The starting design was a 65-residue minibinder against a SiaC family regulatory phosphoprotein domain-containing protein from Cytophagales, of which the sequence shown may be one domain. All structures and binding outcomes reported here are computational predictions, and none came from an assay.

Target sequence: MKNLFQAPGSYTPYVSLDQNGKFEIKGESNMEYPQQFFEPIFDWLEKFIAESKLPIQFDVKMRYYNTGTSRTLFEIFSLLEKSDSPVAVNWYASTRDTDMIDDGDGFQEDFPSLNFNVIIQREVAYE

Starting binder sequence: GMKKYYIIRKNPDGTVELIKVKDLEDFFKWVEENLDYEDPDVFFLSSKNADAVKEIAEKLLEKKQ

Folding the sequences together gives this model.
Amino acid sequence: MKNLFQAPGSYTPYVSLDQNGKFEIKGESNMEYPQQFFEPIFDWLEKFIAESKLPIQFDVKMRYYNTGTSRTLFEIFSLLEKSDSPVAVNWYASTRDTDMIDDGDGFQEDFPSLNFNVIIQREVAYE
Amino acid sequence: GMKKYYIIRKNPDGTVELIKVKDLEDFFKWVEENLDYEDPDVFFLSSKNADAVKEIAEKLLEKKQ
């Protein structure tokens, strides 16, 4: 399978899904209807989980996202739980972004079977 | 497994400190007391997995050319 790459847009995040199991989403997601953007990402991830035994590391570095994207992230983490290989999720938040910290803590609690790590630092690289 | 909470600090000399704290409230207290510092390379980590701590600390030691 080929790597999936989505350059960042005005309302859409950077996405990088590498066949070596290293995944990243970063920036901002403010789409009213996120399904079209995320559908190929779900398709790619389903294929990866079905065909690969490589460990997954998913880095999440979001400056902002709306409710529709929050629901999508929940669904992505739910999909990753189905992997037979180890899955690590690294959730990054700025020390000044209490909402993003709270969201990371909430997802960590929601997915106790994932190796979900909340990483808080002064400056997060969203670029 | 139980969550463990760490402060990972990369010192200006390139060494890495690992400081265990008991919860997120302790982390915020530490941040208030120490972020008046000029040391920007501080990470808080909440994890149930010791390997994640090692992996993140190793990334902090990685040098960019």

The binder's third strand paired with a target strand, forming backbone hydrogen bonds from binder F44 to target I120 and from binder S46 to target V118. Along this strand, binder F43 rested on target Q121, while binder S46 and S47 hydrogen-bonded to target Q108 and N117, respectively. Nearby, binder K3 formed salt bridges with D105 and E109 on a target helix. All replacements below are in the binder.

## Step 1: V42R+L45F+E55Q

L45, on the third strand, lay against target N117. Loop residue V42 only grazed target I120, Q121 and R122, as helix residue E55 did target Q57. With the V42R+L45F+E55Q variant, binding was expected to decrease sharply relative to the running best, then the starting design. No reliable pose emerged. Phenylalanine may have crowded the paired strands, or the new arginine may have repelled target R122.

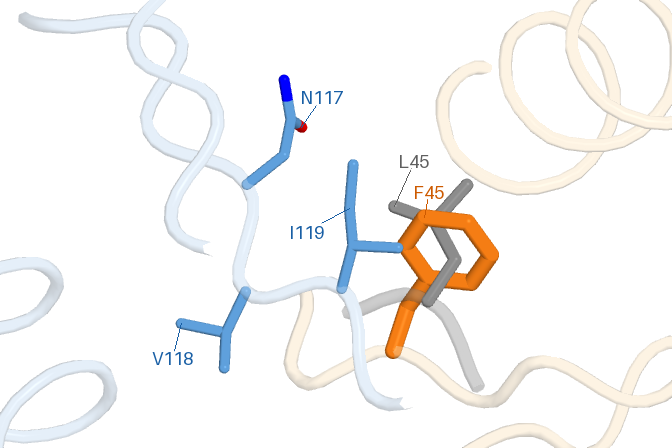
L45F beside target N117, V118 and I119, with the old side chain gray, the new one orange and target residues blue. These views use one predicted model apiece and draw its polar contacts as dashes; only those that persist from model to model count as bonds in the text.

## Step 2: F43H+F44V

On the same strand, F43 contacted target Q121, and F44 met target I120 through both backbone and side chain. The binder bearing F43H+F44V was predicted to stick worse than the running best. It could not be placed with confidence. Valine suits strands, but both new side chains were smaller and may have buried too little nonpolar surface.

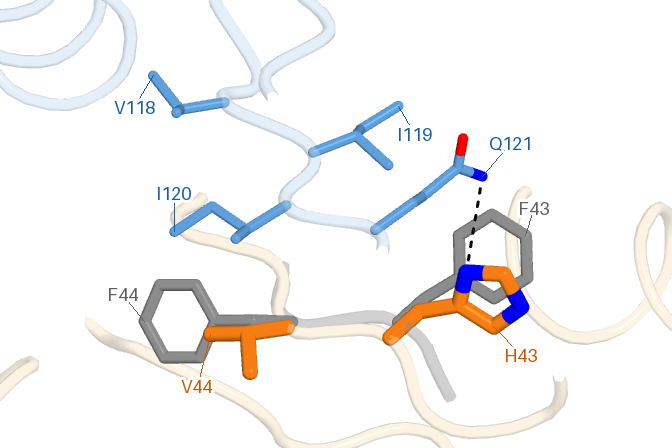
F44V and F43H with target V118, I119, I120 and Q121.

## Step 3: K3Q+F27R

Besides its salt bridges, K3 hydrogen-bonded to target Q108, while F27 in the first helix leaned on target I120. The predicted affinity of the K3Q+F27R variant came out behind the running best. Its position on the target was uncertain. Glutamine cannot form salt bridges, and arginine brought charge to a hydrophobic contact, so either could have been responsible.

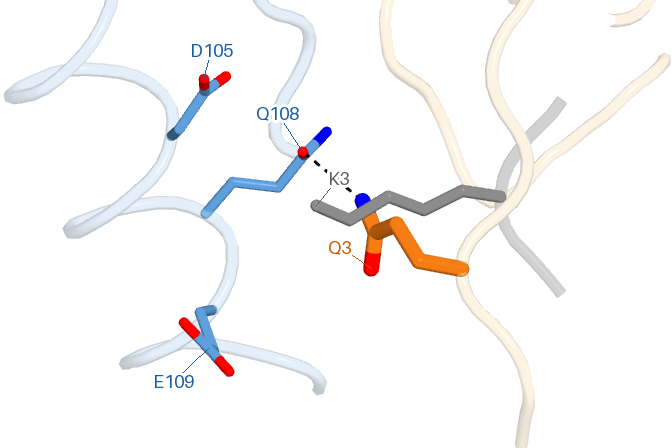
K3Q with target D105, Q108 and E109.

## Step 4: L35F+N49H+E55K

Loop residue N49 rested on target N115, whereas L35 and E55 only brushed target R122 and Q57, respectively. The modelled effect of L35F+N49H+E55K was a looser hold on the target. No dependable structure of the complex resulted, and the modest original contacts did not explain the loss.

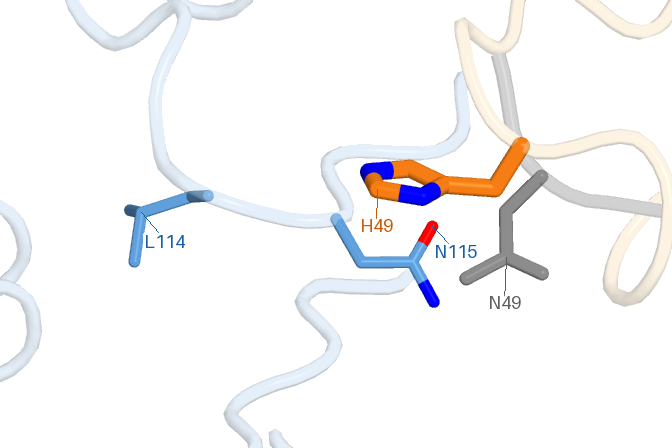
N49H with target L114 and N115.

## Step 5: S47D+I56W

S47 hydrogen-bonded to target N117, and I56 in the second helix sat against target I119. According to the model, S47D+I56W likely diminished binding. The binding mode was unresolved. Aspartate cannot donate a side-chain hydrogen bond as serine does, and tryptophan may have been too large for the space beside the target strand.

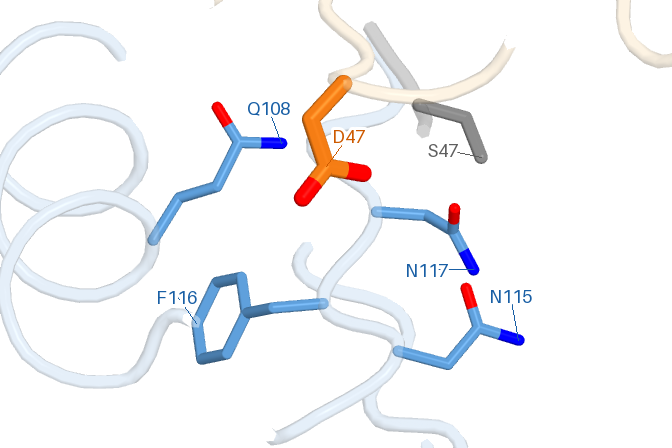
S47D with target Q108, N115, F116 and N117.

## Step 6: L35T+F43D+F44M

This step altered L35, at the fringe near target R122, and the phenylalanines contacting target Q121 and I120. With L35T+F43D+F44M, binding was expected to fall below that of the running best. There was no trustworthy pose. Aspartate favors strands poorly and replaced a broad ring with a charge, a plausible cost that could not be separated from the other replacements.

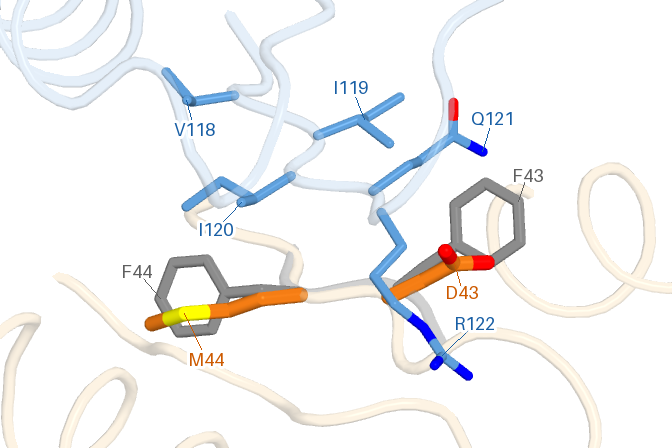
F44M and F43D with target V118, I119, I120, Q121 and R122.

## Step 7: S47K+A52K

S47 supplied the hydrogen bond to target N117, which loop residue A52 only skimmed. The binder bearing S47K+A52K was predicted to stick less well than the running best. The model could not settle on a placement. Two long, positive side chains may have been hard to fit where small ones had sat.

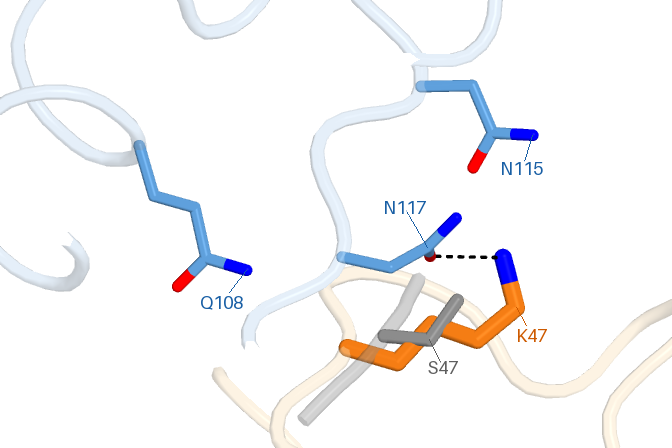
S47K with target Q108, N115 and N117.

## Step 8: K48N+L60I

K48, in the loop after the third strand, made only glancing contact with target P112, and helix residue L60 had no persistent partner. The computed affinity of the K48N+L60I variant came out ahead, and it became the running best. N48 hydrogen-bonded to the backbone of target L114 and F116 and nestled against F116, while I60 reached target I119. Asparagine's short amide can both donate and accept hydrogen bonds, which probably suited this exposed backbone, although the added hydrophobic contact may also have contributed.

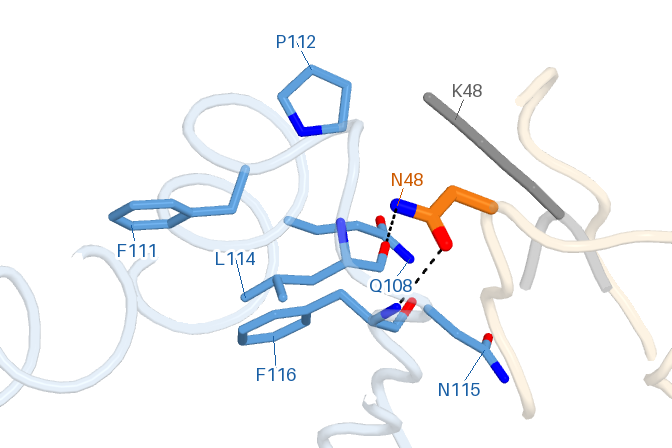
K48N with target Q108, F111, P112, L114, N115 and F116.

## Step 9: F43Y+L45V

In the new running best, F43 lay across target I119 and Q121, and L45 lightly touched target N117, V118 and I119. The predicted effect of F43Y+L45V was a much looser hold. No credible pose was obtained, although both replacements were conservative. The added hydroxyl may have lacked room, or leucine may have supported the binder's own fold.

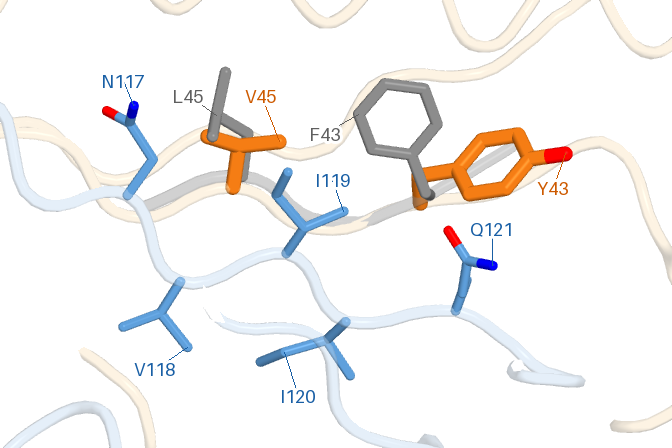
F43Y and L45V with target N117, V118, I119, I120 and Q121.

## Step 10: E38Q+L45F

Loop residue E38 formed a salt bridge with target R122, while L45 sat loosely beside the target strand. The model indicated that E38Q+L45F likely diminished binding greatly. The complex was not confidently resolved. Glutamine removed the charge pairing, but all variants at position 45, larger or smaller, had suffered large predicted losses, suggesting a possible need for leucine's shape.

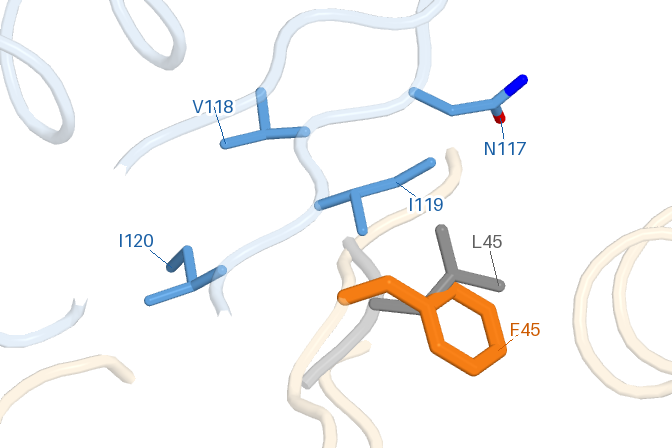
L45F with target N117, V118, I119 and I120.

## Step 11: D36P+K59F+K64Y

Loop residue D36 and helix residue K64 had no lasting target contacts, and K59 just reached target Q57. With D36P+K59F+K64Y, binding was expected to drop far below that of the running best. No reliable placement was found, and the original contacts offered little explanation. Exchanging two lysines for aromatics may have weakened attraction to the acidic target surface around D59.

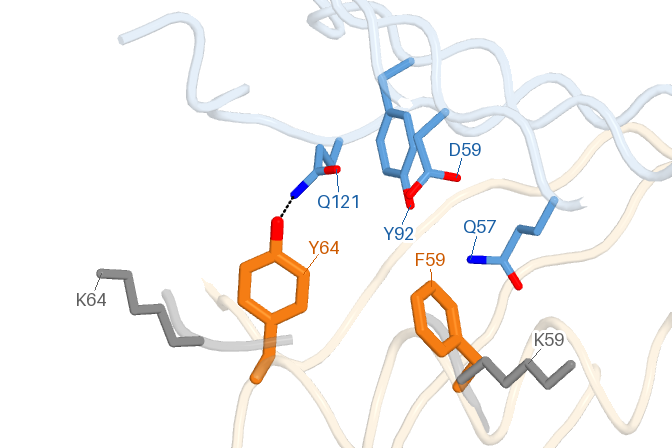
K59F and K64Y with target Q57, D59, Y92 and Q121.

## Step 12: K3Y+E38N+I56M

K3 paired with target D105 and E109, E38 paired with target R122, and I56 now only grazed target N115 and N117. The binder bearing K3Y+E38N+I56M was predicted to stick far worse than the running best. Its pose was uncertain. Removing complementary charges at two separate sites was a likely cause.

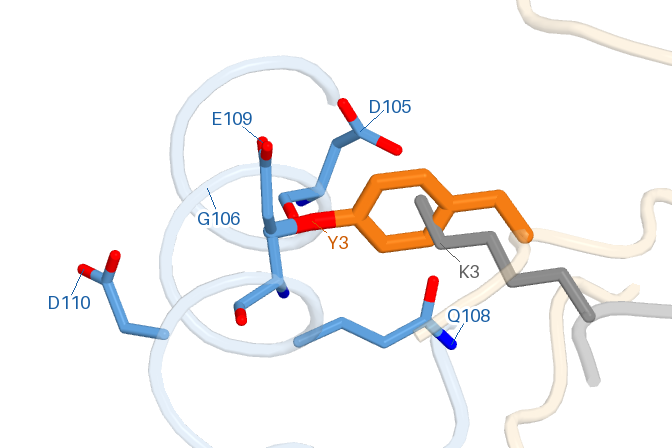
K3Y with target D105, G106, Q108, E109 and D110.

## Step 13: D36P+F44M+A52G

F44 was paired with target I120, A52 brushed target N115, and D36 had no regular partner. The predicted affinity of the D36P+F44M+A52G variant came out far ahead, making it the running best, with N48 and I60 retained.

M44 kept the backbone bonding and side-chain contact with I120, while neither P36 nor G52 steadily touched the target. Binder Y5 gained a hydrogen bond to target D105 and contact with I120. Binder K3 shifted its packing from target Q108 to D105, and binder N49 no longer rested on N115. Flexible methionine may have made room for Y5, while proline and glycine may have favored useful loop shapes. D36P and F44M had each appeared in a losing variant, so their value apparently depended on context.

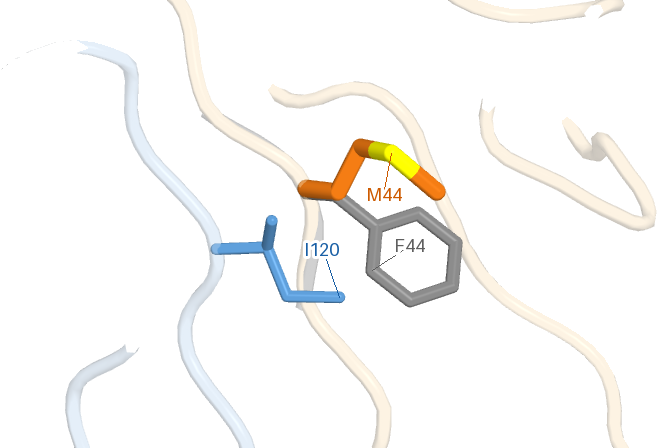
F44M with target I120.

## Step 14: K3V+M44F

K3 now formed a salt bridge with target D105 and a hydrogen bond with Q108, and M44 lay on target I120. The computed effect of K3V+M44F was a much looser hold. V3 merely rested against Q108, while F44 preserved the strand pairing. Binder Y5 lost D105 and I120, and binder L24 moved from target T95 to I120. Renewed packing by binder L45 and N49 evidently did not compensate. The result was consistent with methionine accommodating Y5, but the lost charge could equally have explained it.

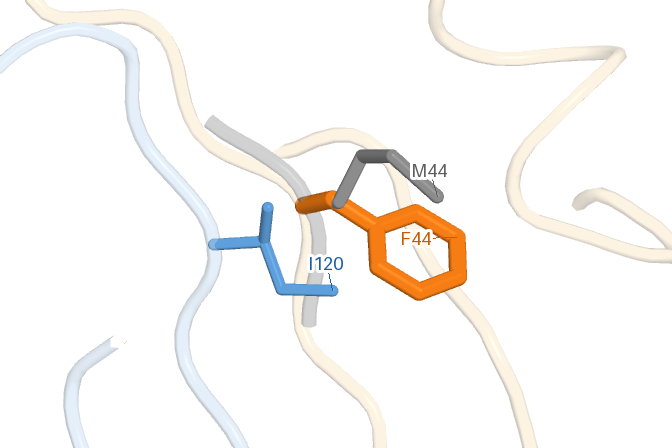
M44F with target I120.

## Step 15: Y37P+E38D+S47T

Loop residue Y37 had no consistent target contact, E38 paired with target R122, and S47 bonded to target N117. According to the model, Y37P+E38D+S47T likely weakened binding. T47 kept the hydrogen bond, but P37 only skimmed R122 and D38 no longer held it. Charge alone seemed insufficient: aspartate may have been too short, or proline may have redirected the loop.

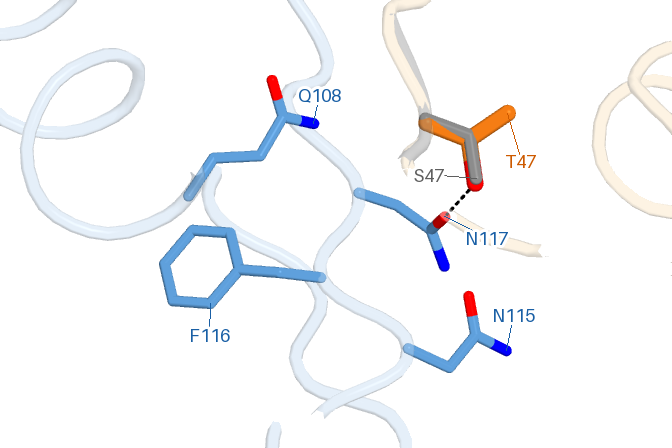
S47T with target Q108, N115, F116 and N117.

## Step 16: L24E+S46G

L24, in the first helix, rested on target T95, while S46 hydrogen-bonded to target Q108 and V118. With L24E+S46G, binding was expected to decrease steeply relative to the running best. G46 kept the backbone bonds but lacked the side-chain bond to Q108, and E24 sat near the like charge of target D105. Binder Y5 again lost its contacts, although binder Y37 and L45 gained some. Repulsion and the missing hydroxyl probably both counted.

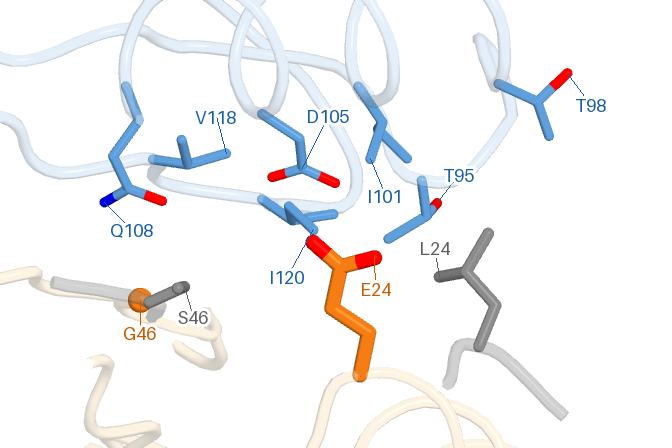
S46G and L24E with target T95, T98, I101, D105, Q108, V118 and I120.

## Step 17: Y37P+S47T+K59F

Neither Y37 nor K59 had a stable target contact, and S47 bonded to target N117. The binder bearing Y37P+S47T+K59F was predicted to stick far worse than the running best. Yet T47 kept its bond, P37 made a backbone hydrogen bond to target R122, and F59 met target Q57. Elsewhere, binder K3 shifted toward target Q108 and E109, binder F27 contacted I120, and Y5 lost D105 and I120. That rearrangement may have outweighed the new contacts.

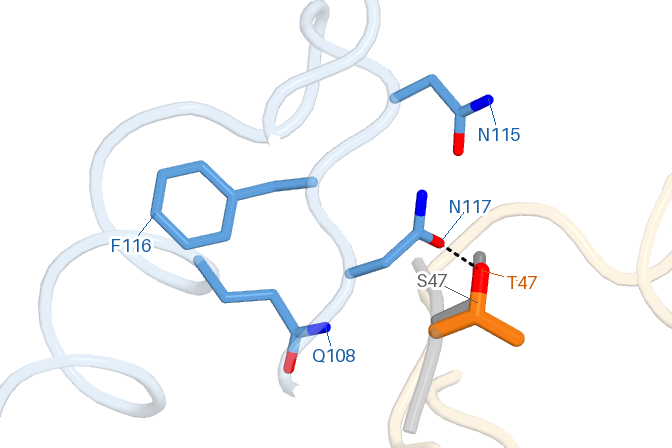
S47T with target Q108, N115, F116 and N117.

## Final design and target preferences

The best design overall came from step 13 and differed from the start by D36P+F44M+K48N+A52G+L60I. It had a confidently modelled interface and was predicted to bind far better than the starting design.

Final binder sequence: GMKKYYIIRKNPDGTVELIKVKDLEDFFKWVEENLPYEDPDVFMLSSNNADGVKEIAEKILEKKQ

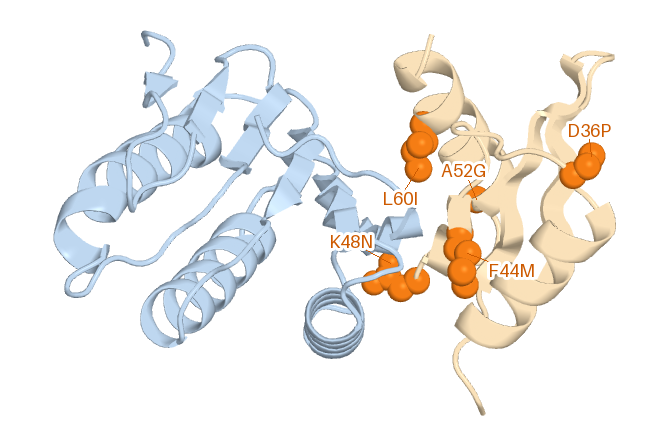
The whole final complex, with the target pale blue, the binder pale orange and side chains that differ from the start as orange spheres.

Because replacements were always combined, preferences at single positions remain inferences. The predictions favored a binder strand paired with target V118 and I120 through positions 46 and 44. Around it, they favored hydrophobic side chains: F43 and I60 on target I119, flexible M44 on I120, L24 and F28 on T95, and leucine retained at 45. Binder Y5, bridging target D105 and I120, appeared important, since those contacts vanished in each large loss that could be examined after step 13.

The favored polar contacts came from small side chains: serine at 46 for target Q108, serine at 47 for N117, and asparagine at 48 for the backbone of F111, L114 and F116. Complementary charges flanked these, with lysine at 3 for target D105, glutamate at 38 for R122 and lysine at 63 for D59, although the last was never varied.

The predictions argued against neutralizing binder positions 3 or 38, placing an acid near target D105, introducing charge at 43 or 47, and substituting aromatics for L45 or the second helix's K59. Added contacts did not ensure better predicted binding when existing ones were displaced.